Q: What chemical problem does this site pose?

A: The target is ribosomal protein L7Ae from Bacillales. The site spans a helix, strand edges and connecting loops, mixing exposed hydrophobic side chains with polar groups. A binder has to cover the greasy parts while replacing any hydrogen bonds to water that it displaces. All structures and binding outcomes here are computed, not measured.

Q: The binder is a nanobody, and both chains are numbered sequentially.

The target is: MSNEKARSLNQDSYVIGLKQTTKALMKHNVQMVIIAQDVNIHILSKVLSLAFETGVPIDFRPTRQELGSHYGIEVNATVVALLK

The starting design is: QVQLVESGGGLVQAGGSLRLSCAASGRTSSIRYMGWFRQAPGKEREFVAVVRWSDGSTDYAHSVKGRFTISRDNAKNTVYLQMNSLKPEDTAVYYCAVLYRIRSSVYGPYWGQGTQVTVSS

Each trial makes replacements in the parent, the best binder so far. What is the predicted effect of Y33H with V50F on binding?

A: Negative, and strongly so. In the parent, Y33 in CDR1 hydrogen-bonds to the backbone of target Q37 and lies against target I41 and L44, while V50 in CDR2 also meets I41. The variant has no reliable pose, so neither replacement can be singled out.

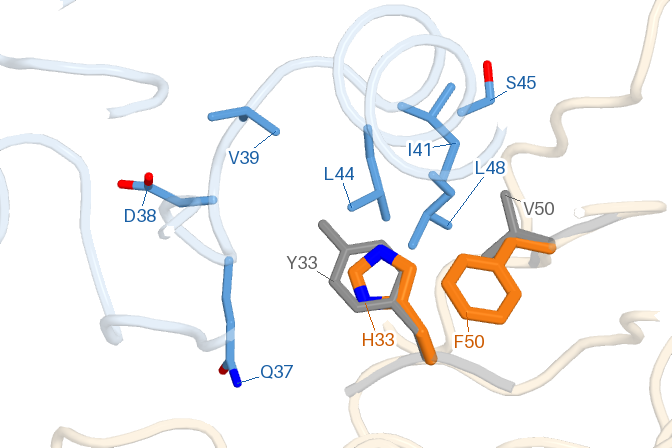
Y33H and V50F overlaid on the parent's pose near target Q37, I41 and L44, with old side chains gray, new ones orange and target residues blue. Only one of the repeated predictions is pictured each time, with dashes for its possible hydrogen bonds; a bond that most other predictions lack is treated as absent in the text.

Q: Is Y33H alone an improvement over the parent?

A: No, it is a predicted step backward. Histidine keeps the contact with target L44 but loses I41 and the bond to the Q37 backbone, and the binder shifts. The shorter ring probably cannot span both partners. The loss is smaller than before, suggesting that V50F adds harm of its own.

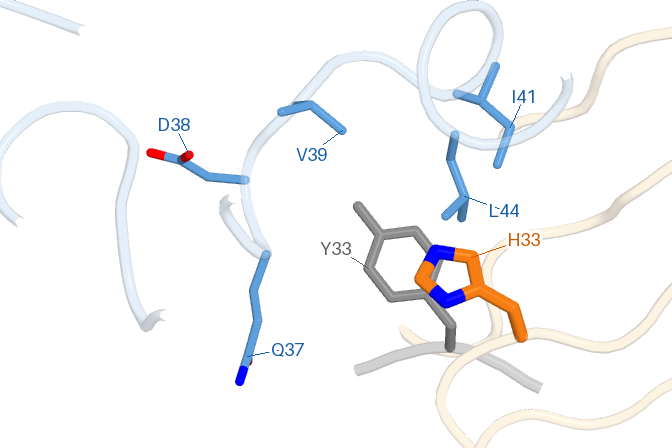
Y33H beside target Q37, I41 and L44.

Q: Does a variant with Y33F, R52F, Y100D and V106M retain less affinity?

A: Yes, it is predicted to retain less, and its pose is uncertain. Phenylalanine side chains cannot make the hydrogen bonds from binder Y33 and R52 to the backbone of target Q37 and V39. That is a plausible cause, but CDR3 changes too, where V106 touches target F60 and Y100 has no stable partner.

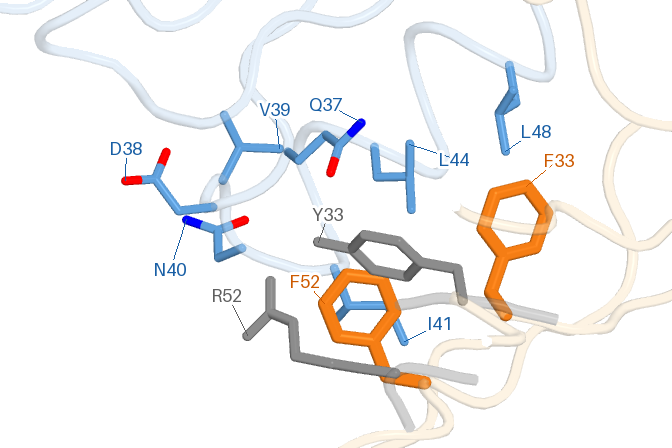
Y33F and R52F near target Q37, V39 and I41.

Q: If R52P goes into CDR2, what happens to binding?

A: Predicted binding decreases sharply, and no dependable pose emerges. Arginine donates a hydrogen bond to the backbone of target V39. Proline has no donor and also constrains the binder's own backbone, so either effect could matter.

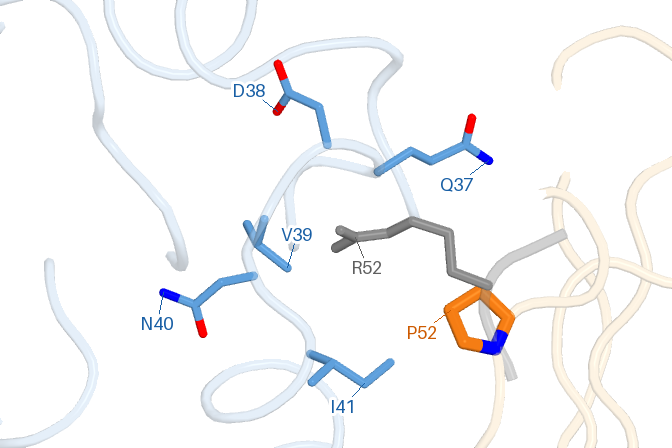
R52P near target V39, N40 and I41.

Q: Any binding penalty from S57T?

A: Yes, a predicted penalty. Binder S57 in CDR2 rests against target I41. Threonine adds only a methyl group, which may crowd that spot, but the variant's pose is too uncertain to show it.

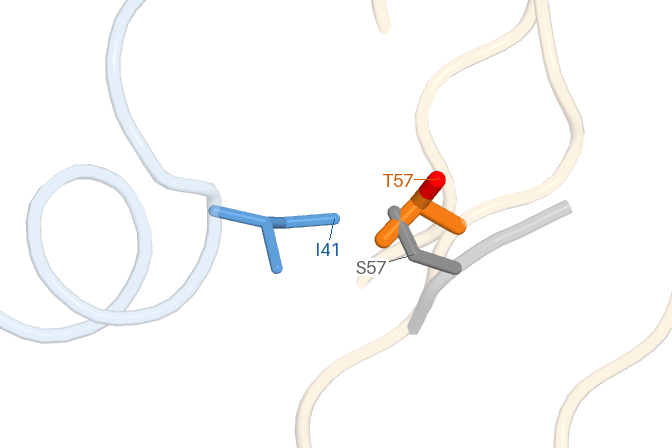
S57T beside target I41.

Q: Is it fair to say that Y33K with V106I outperforms the parent?

A: No, it underperforms by a wide margin in the prediction, with no trustworthy pose. Lysine puts a flexible, charged chain where the tyrosine ring covers target I41 and L44, which seems a poor match. V106I also alters the contact with target F60, so the blame cannot be divided.

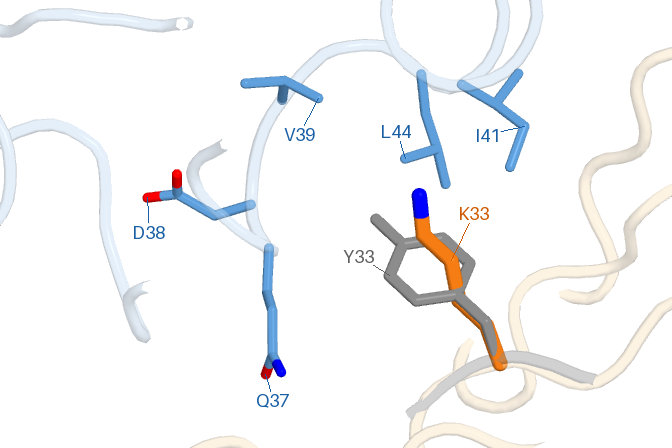
Y33K overlaid on the parent's pose near target Q37, I41 and L44.

Q: What is the predicted effect of R32K with V106H?

A: Positive, and this variant becomes the parent. In CDR1, R32 hydrogen-bonds to target Q37, whereas K32 lies against target F60. Position 106 gives up F60, with histidine finding no regular partner, and binder P109 gains target G55. Lysine's hydrocarbon stem may take over the covering of F60, though neither replacement is tested alone.

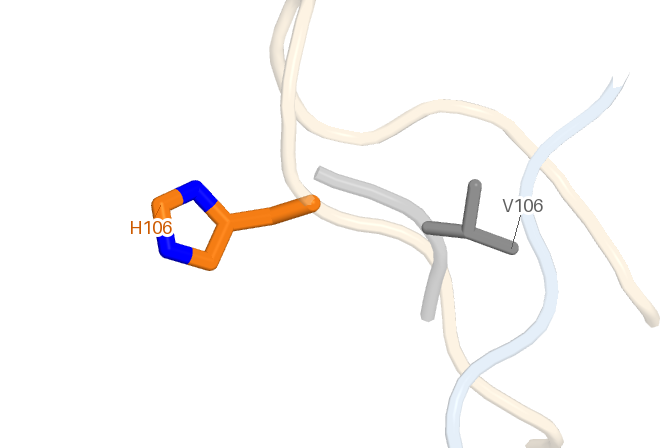
V106H, with the old binder overlaid on the new pose and no target residue near enough to draw.

Q: Is R52E an improvement on this new parent?

A: No, it is a large predicted step backward. Binder R52 now both bonds to the backbone of target V39 and leans on target I41. Glutamate only grazes I41, and binder S57 loses that residue too. A shorter, negative side chain cannot donate to a backbone carbonyl, which likely explains the loss.

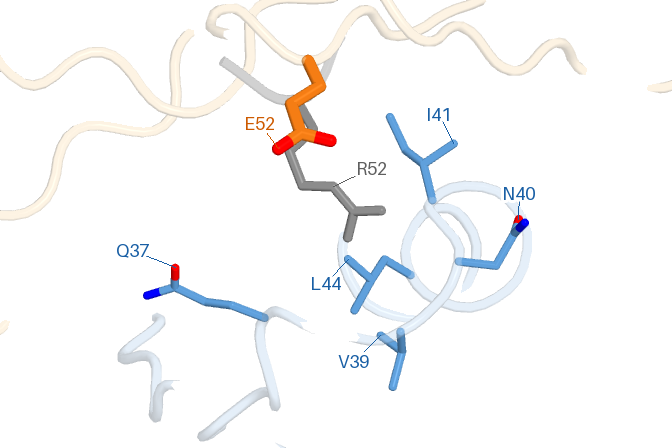
R52E near target V39 and I41.

Q: Does T58R with P109A retain less affinity?

A: Yes, much less is predicted. Position 58 in CDR2 hardly meets the target with either side chain. In CDR3, P109 covers target F52 and G55, while alanine keeps only F52. The binder shifts, and its K32 leaves target F60. Losing proline's rigidity may contribute, but the arginine cannot be cleared.

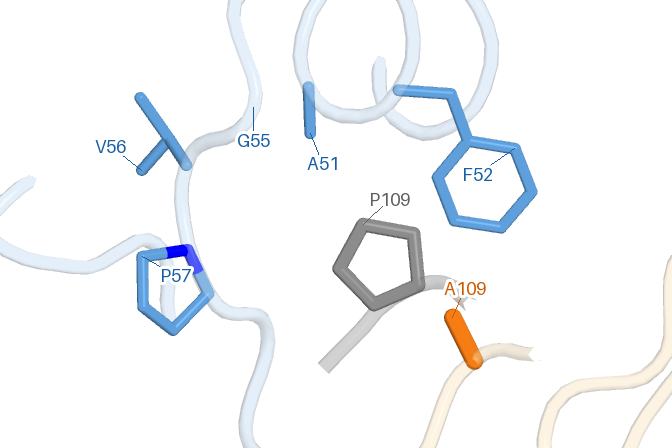
P109A beside target F52 and G55.

Q: Suppose R52Q, T58D, R101H and S104V go in together. What happens?

A: Predicted binding decreases. Glutamine loses the bond to target V39 and only brushes I41, and the pose moves. The other three positions have little or no target contact before or after. Position 52 is the natural suspect, since glutamine can donate hydrogen bonds but lacks arginine's reach and charge.

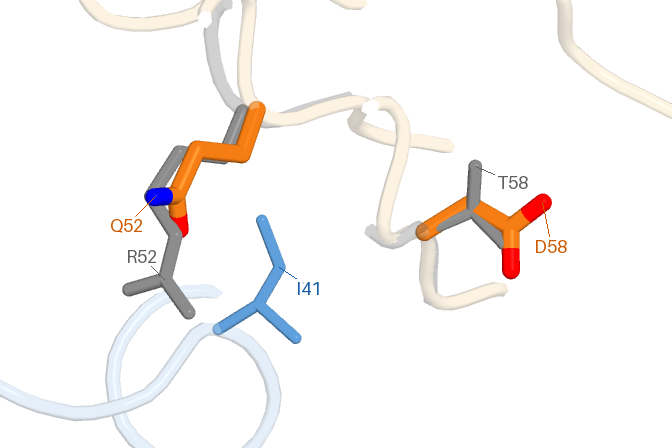
R52Q and T58D near target I41, with the old binder overlaid on the new pose.

Q: Any penalty from P109T?

A: Yes, the prediction shows one. Threonine holds target F52 but loses G55, and a new hydrogen bond from binder S105 to target D59 does not make up for it. This lone replacement suggests that proline's compact ring suits the end of the target helix.

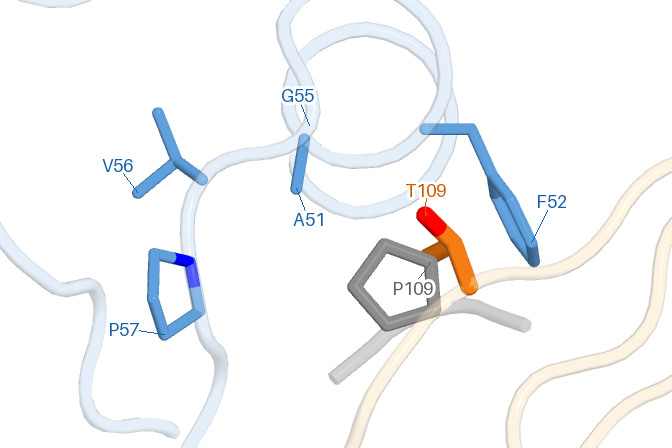
P109T beside target F52 and G55.

Q: Does K32F with P109Y outperform the parent?

A: No, it is predicted to underperform heavily. Binder residue 32 moves from target F60 to Q37, and tyrosine at 109 touches target F52 but not G55. Binder R52 also loses target I41, and L99 loses target I58. Two bulky rings may disturb the fit more than they add to it.

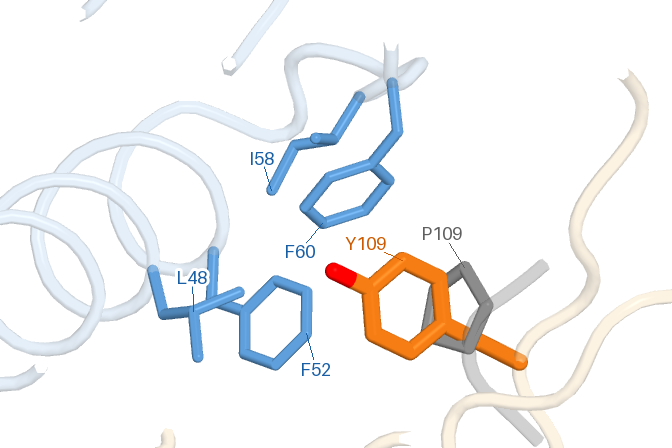
P109Y near target L48, F52, I58 and F60, with the old binder overlaid on the new pose.

Q: What do Y107W and P109D do to predicted binding?

A: Negative. In CDR3, Y107 runs along target I58, D59 and F60, whereas tryptophan meets L48 and F60 in a shifted pose. Aspartate at 109 loses both target F52 and G55. A charge is probably unwelcome against that aromatic ring, although the tryptophan may share the cost.

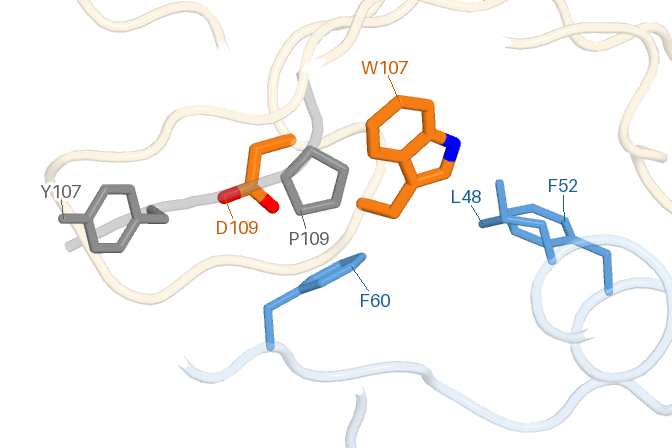
Y107W and P109D near target L48, F52 and F60, with the old binder overlaid on the new pose.

Q: Is S57N an improvement?

A: No, it is a step backward in predicted binding. Asparagine touches target I41 just as serine does, so the contacts do not explain it. Together with the threonine result, it hints that this position prefers a small side chain.

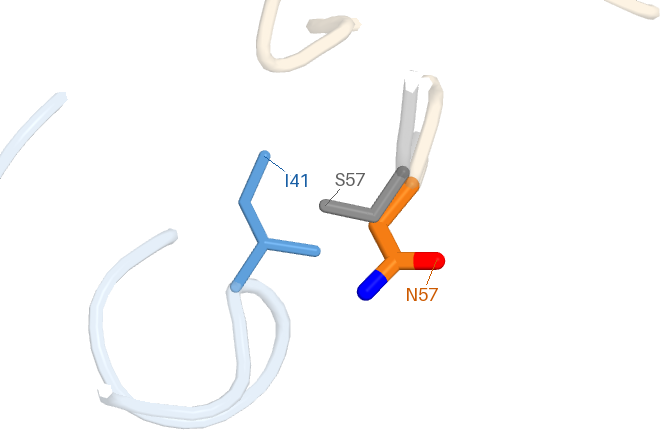
S57N beside target I41.

Q: Does L99Y retain less affinity than the parent?

A: No, it is predicted to hold much more, and it is carried forward. Leucine in CDR3 contacts target F52, I58 and F60. Tyrosine gives up F60 but lies against A51, F52, P57 and I58, and hydrogen-bonds to the backbone of A51, F52 and V56. Binder Y33 also gains a bond to target Q37. The ring appears to cover hydrophobic surface while its hydroxyl satisfies backbone groups where the helix ends.

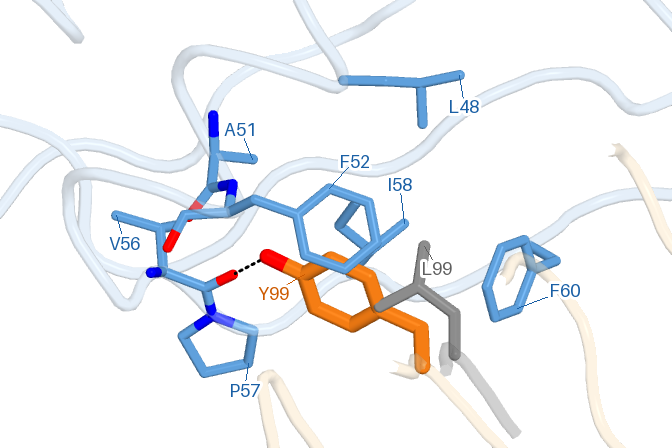
L99Y among target A51, F52, V56, P57 and I58.

Q: What happens to binding with R52E, D55S, Y99L and H106I?

A: It is predicted to fall steeply, and the pose shifts. Binder residues 52 and 99 lose their bonds to the target backbone, leaving faint contacts. Residue 106, which in this parent touches target M32, I58 and D59, moves to Q37 and F60. Residue 55 in CDR2 stays clear of the target. Earlier single replacements favor arginine at 52 and tyrosine at 99, so losing both could well account for this.

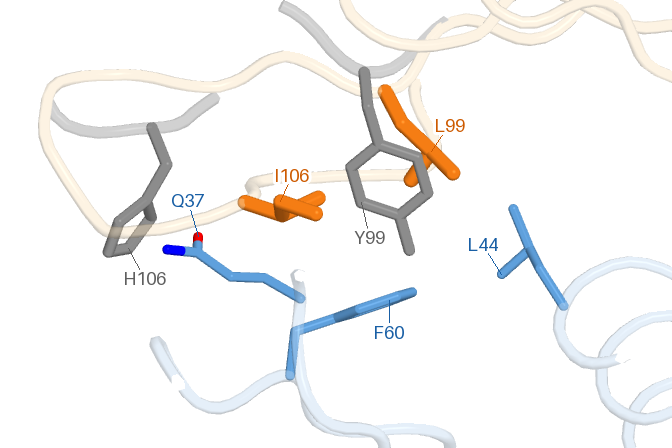
Y99L and H106I near target Q37, L44 and F60, with the old binder overlaid on the new pose.

Q: Any penalty from T58S?

A: None is predicted, and no bonus either, so the parent stays. Both side chains only skim target I41 and H42. Binder V50 picks up target L48, but the missing methyl seems to matter little.

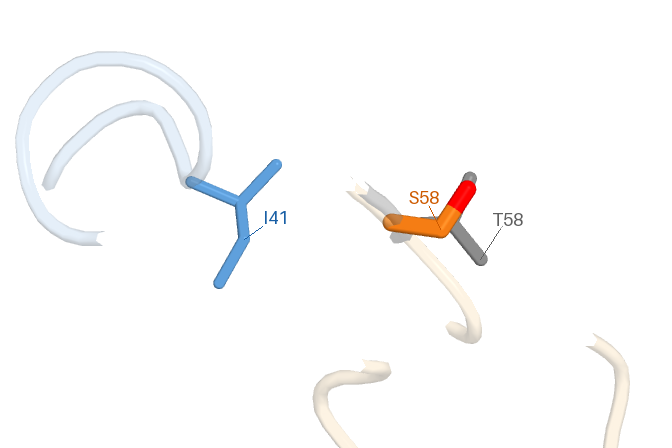
T58S near target I41.

Q: Does a variant with K32I, A97I, V98M and Y99M outperform the parent?

A: No, it falls far short in the prediction. Binder residue 32 loses target F60. In CDR3, residue 97 keeps target F52, while 98 loses its slight touch there. Methionine at 99 meets F60 but makes none of tyrosine's hydrogen bonds. Greasy side chains apparently cannot replace those bonds, though no one replacement is isolated.

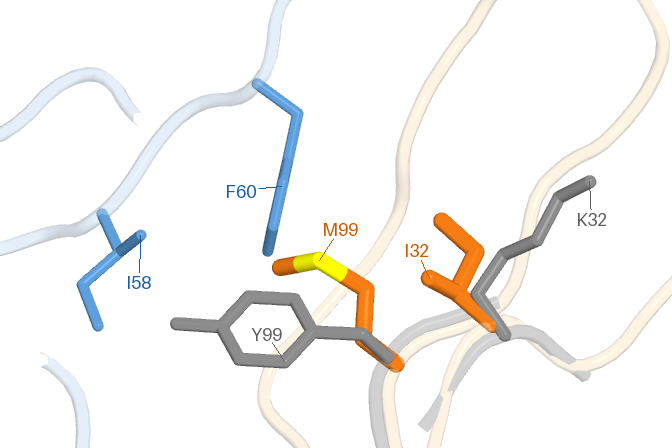
Y99M and K32I near target I58 and F60, with the old binder overlaid on the new pose.

Q: What is the predicted effect of D55T, T58S, H106I and G108K?

A: Positive, and all four are kept. Binder residues 55 and 58 still have little or no target contact. Isoleucine at 106 keeps only target D59, while lysine at 108 rests on target P57, which glycine hardly reaches. Binder S105 gains hydrogen bonds to target D59 and R61 and pairs backbone to backbone with F60. Some contacts go, including binder S57 with target I41 and the bond from Y99 to target F52. Closer pairing of CDR3 with the strand may explain the gain, but no single replacement can claim it.

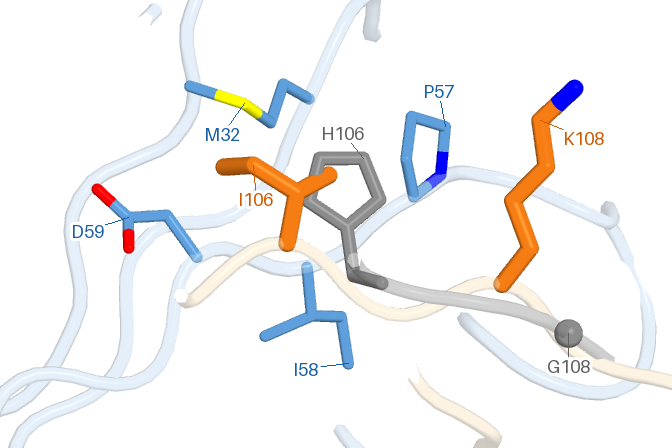
H106I and G108K near target M32, P57, I58 and D59.

Q: Which design is best overall?

A: This last one, predicted with a confident interface to bind far better than the start. It carries R32K, D55T, T58S, L99Y, V106I and G108K.

Its sequence is: QVQLVESGGGLVQAGGSLRLSCAASGRTSSIKYMGWFRQAPGKEREFVAVVRWSTGSSDYAHSVKGRFTISRDNAKNTVYLQMNSLKPEDTAVYYCAVYYRIRSSIYKPYWGQGTQVTVSS

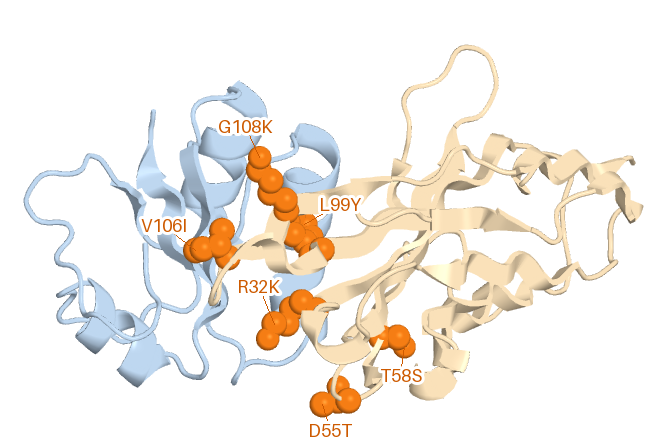
The final complex, with the target pale blue, the binder pale orange and side chains that differ from the start as orange spheres.

Q: So what does this target want from a binder?

A: The predictions favor hydrophobic cover combined with hydrogen bonds to exposed backbone. The clearest case is tyrosine at binder 99, covering target F52 and I58 while bonding to A51 and V56. They also favor tyrosine at 33 across target Q37, I41, L48 and F60, a long donor like arginine at 52 for target V39, proline at 109 against target F52 and G55, and a small serine at 57.

With less direct evidence, they favor binder K32 over target F60, and S105 and Y107 pairing with the target strand from I58 to R61. Binder F37, R45 and W111 gather around target F52 and E53, and binder D59 bonds to target H42 and S45, but these are never varied.

The predictions argue against shortening or reversing the charge of binder 52, enlarging 57, replacing Y33 or P109, and trading Y99 for a purely hydrophobic side chain.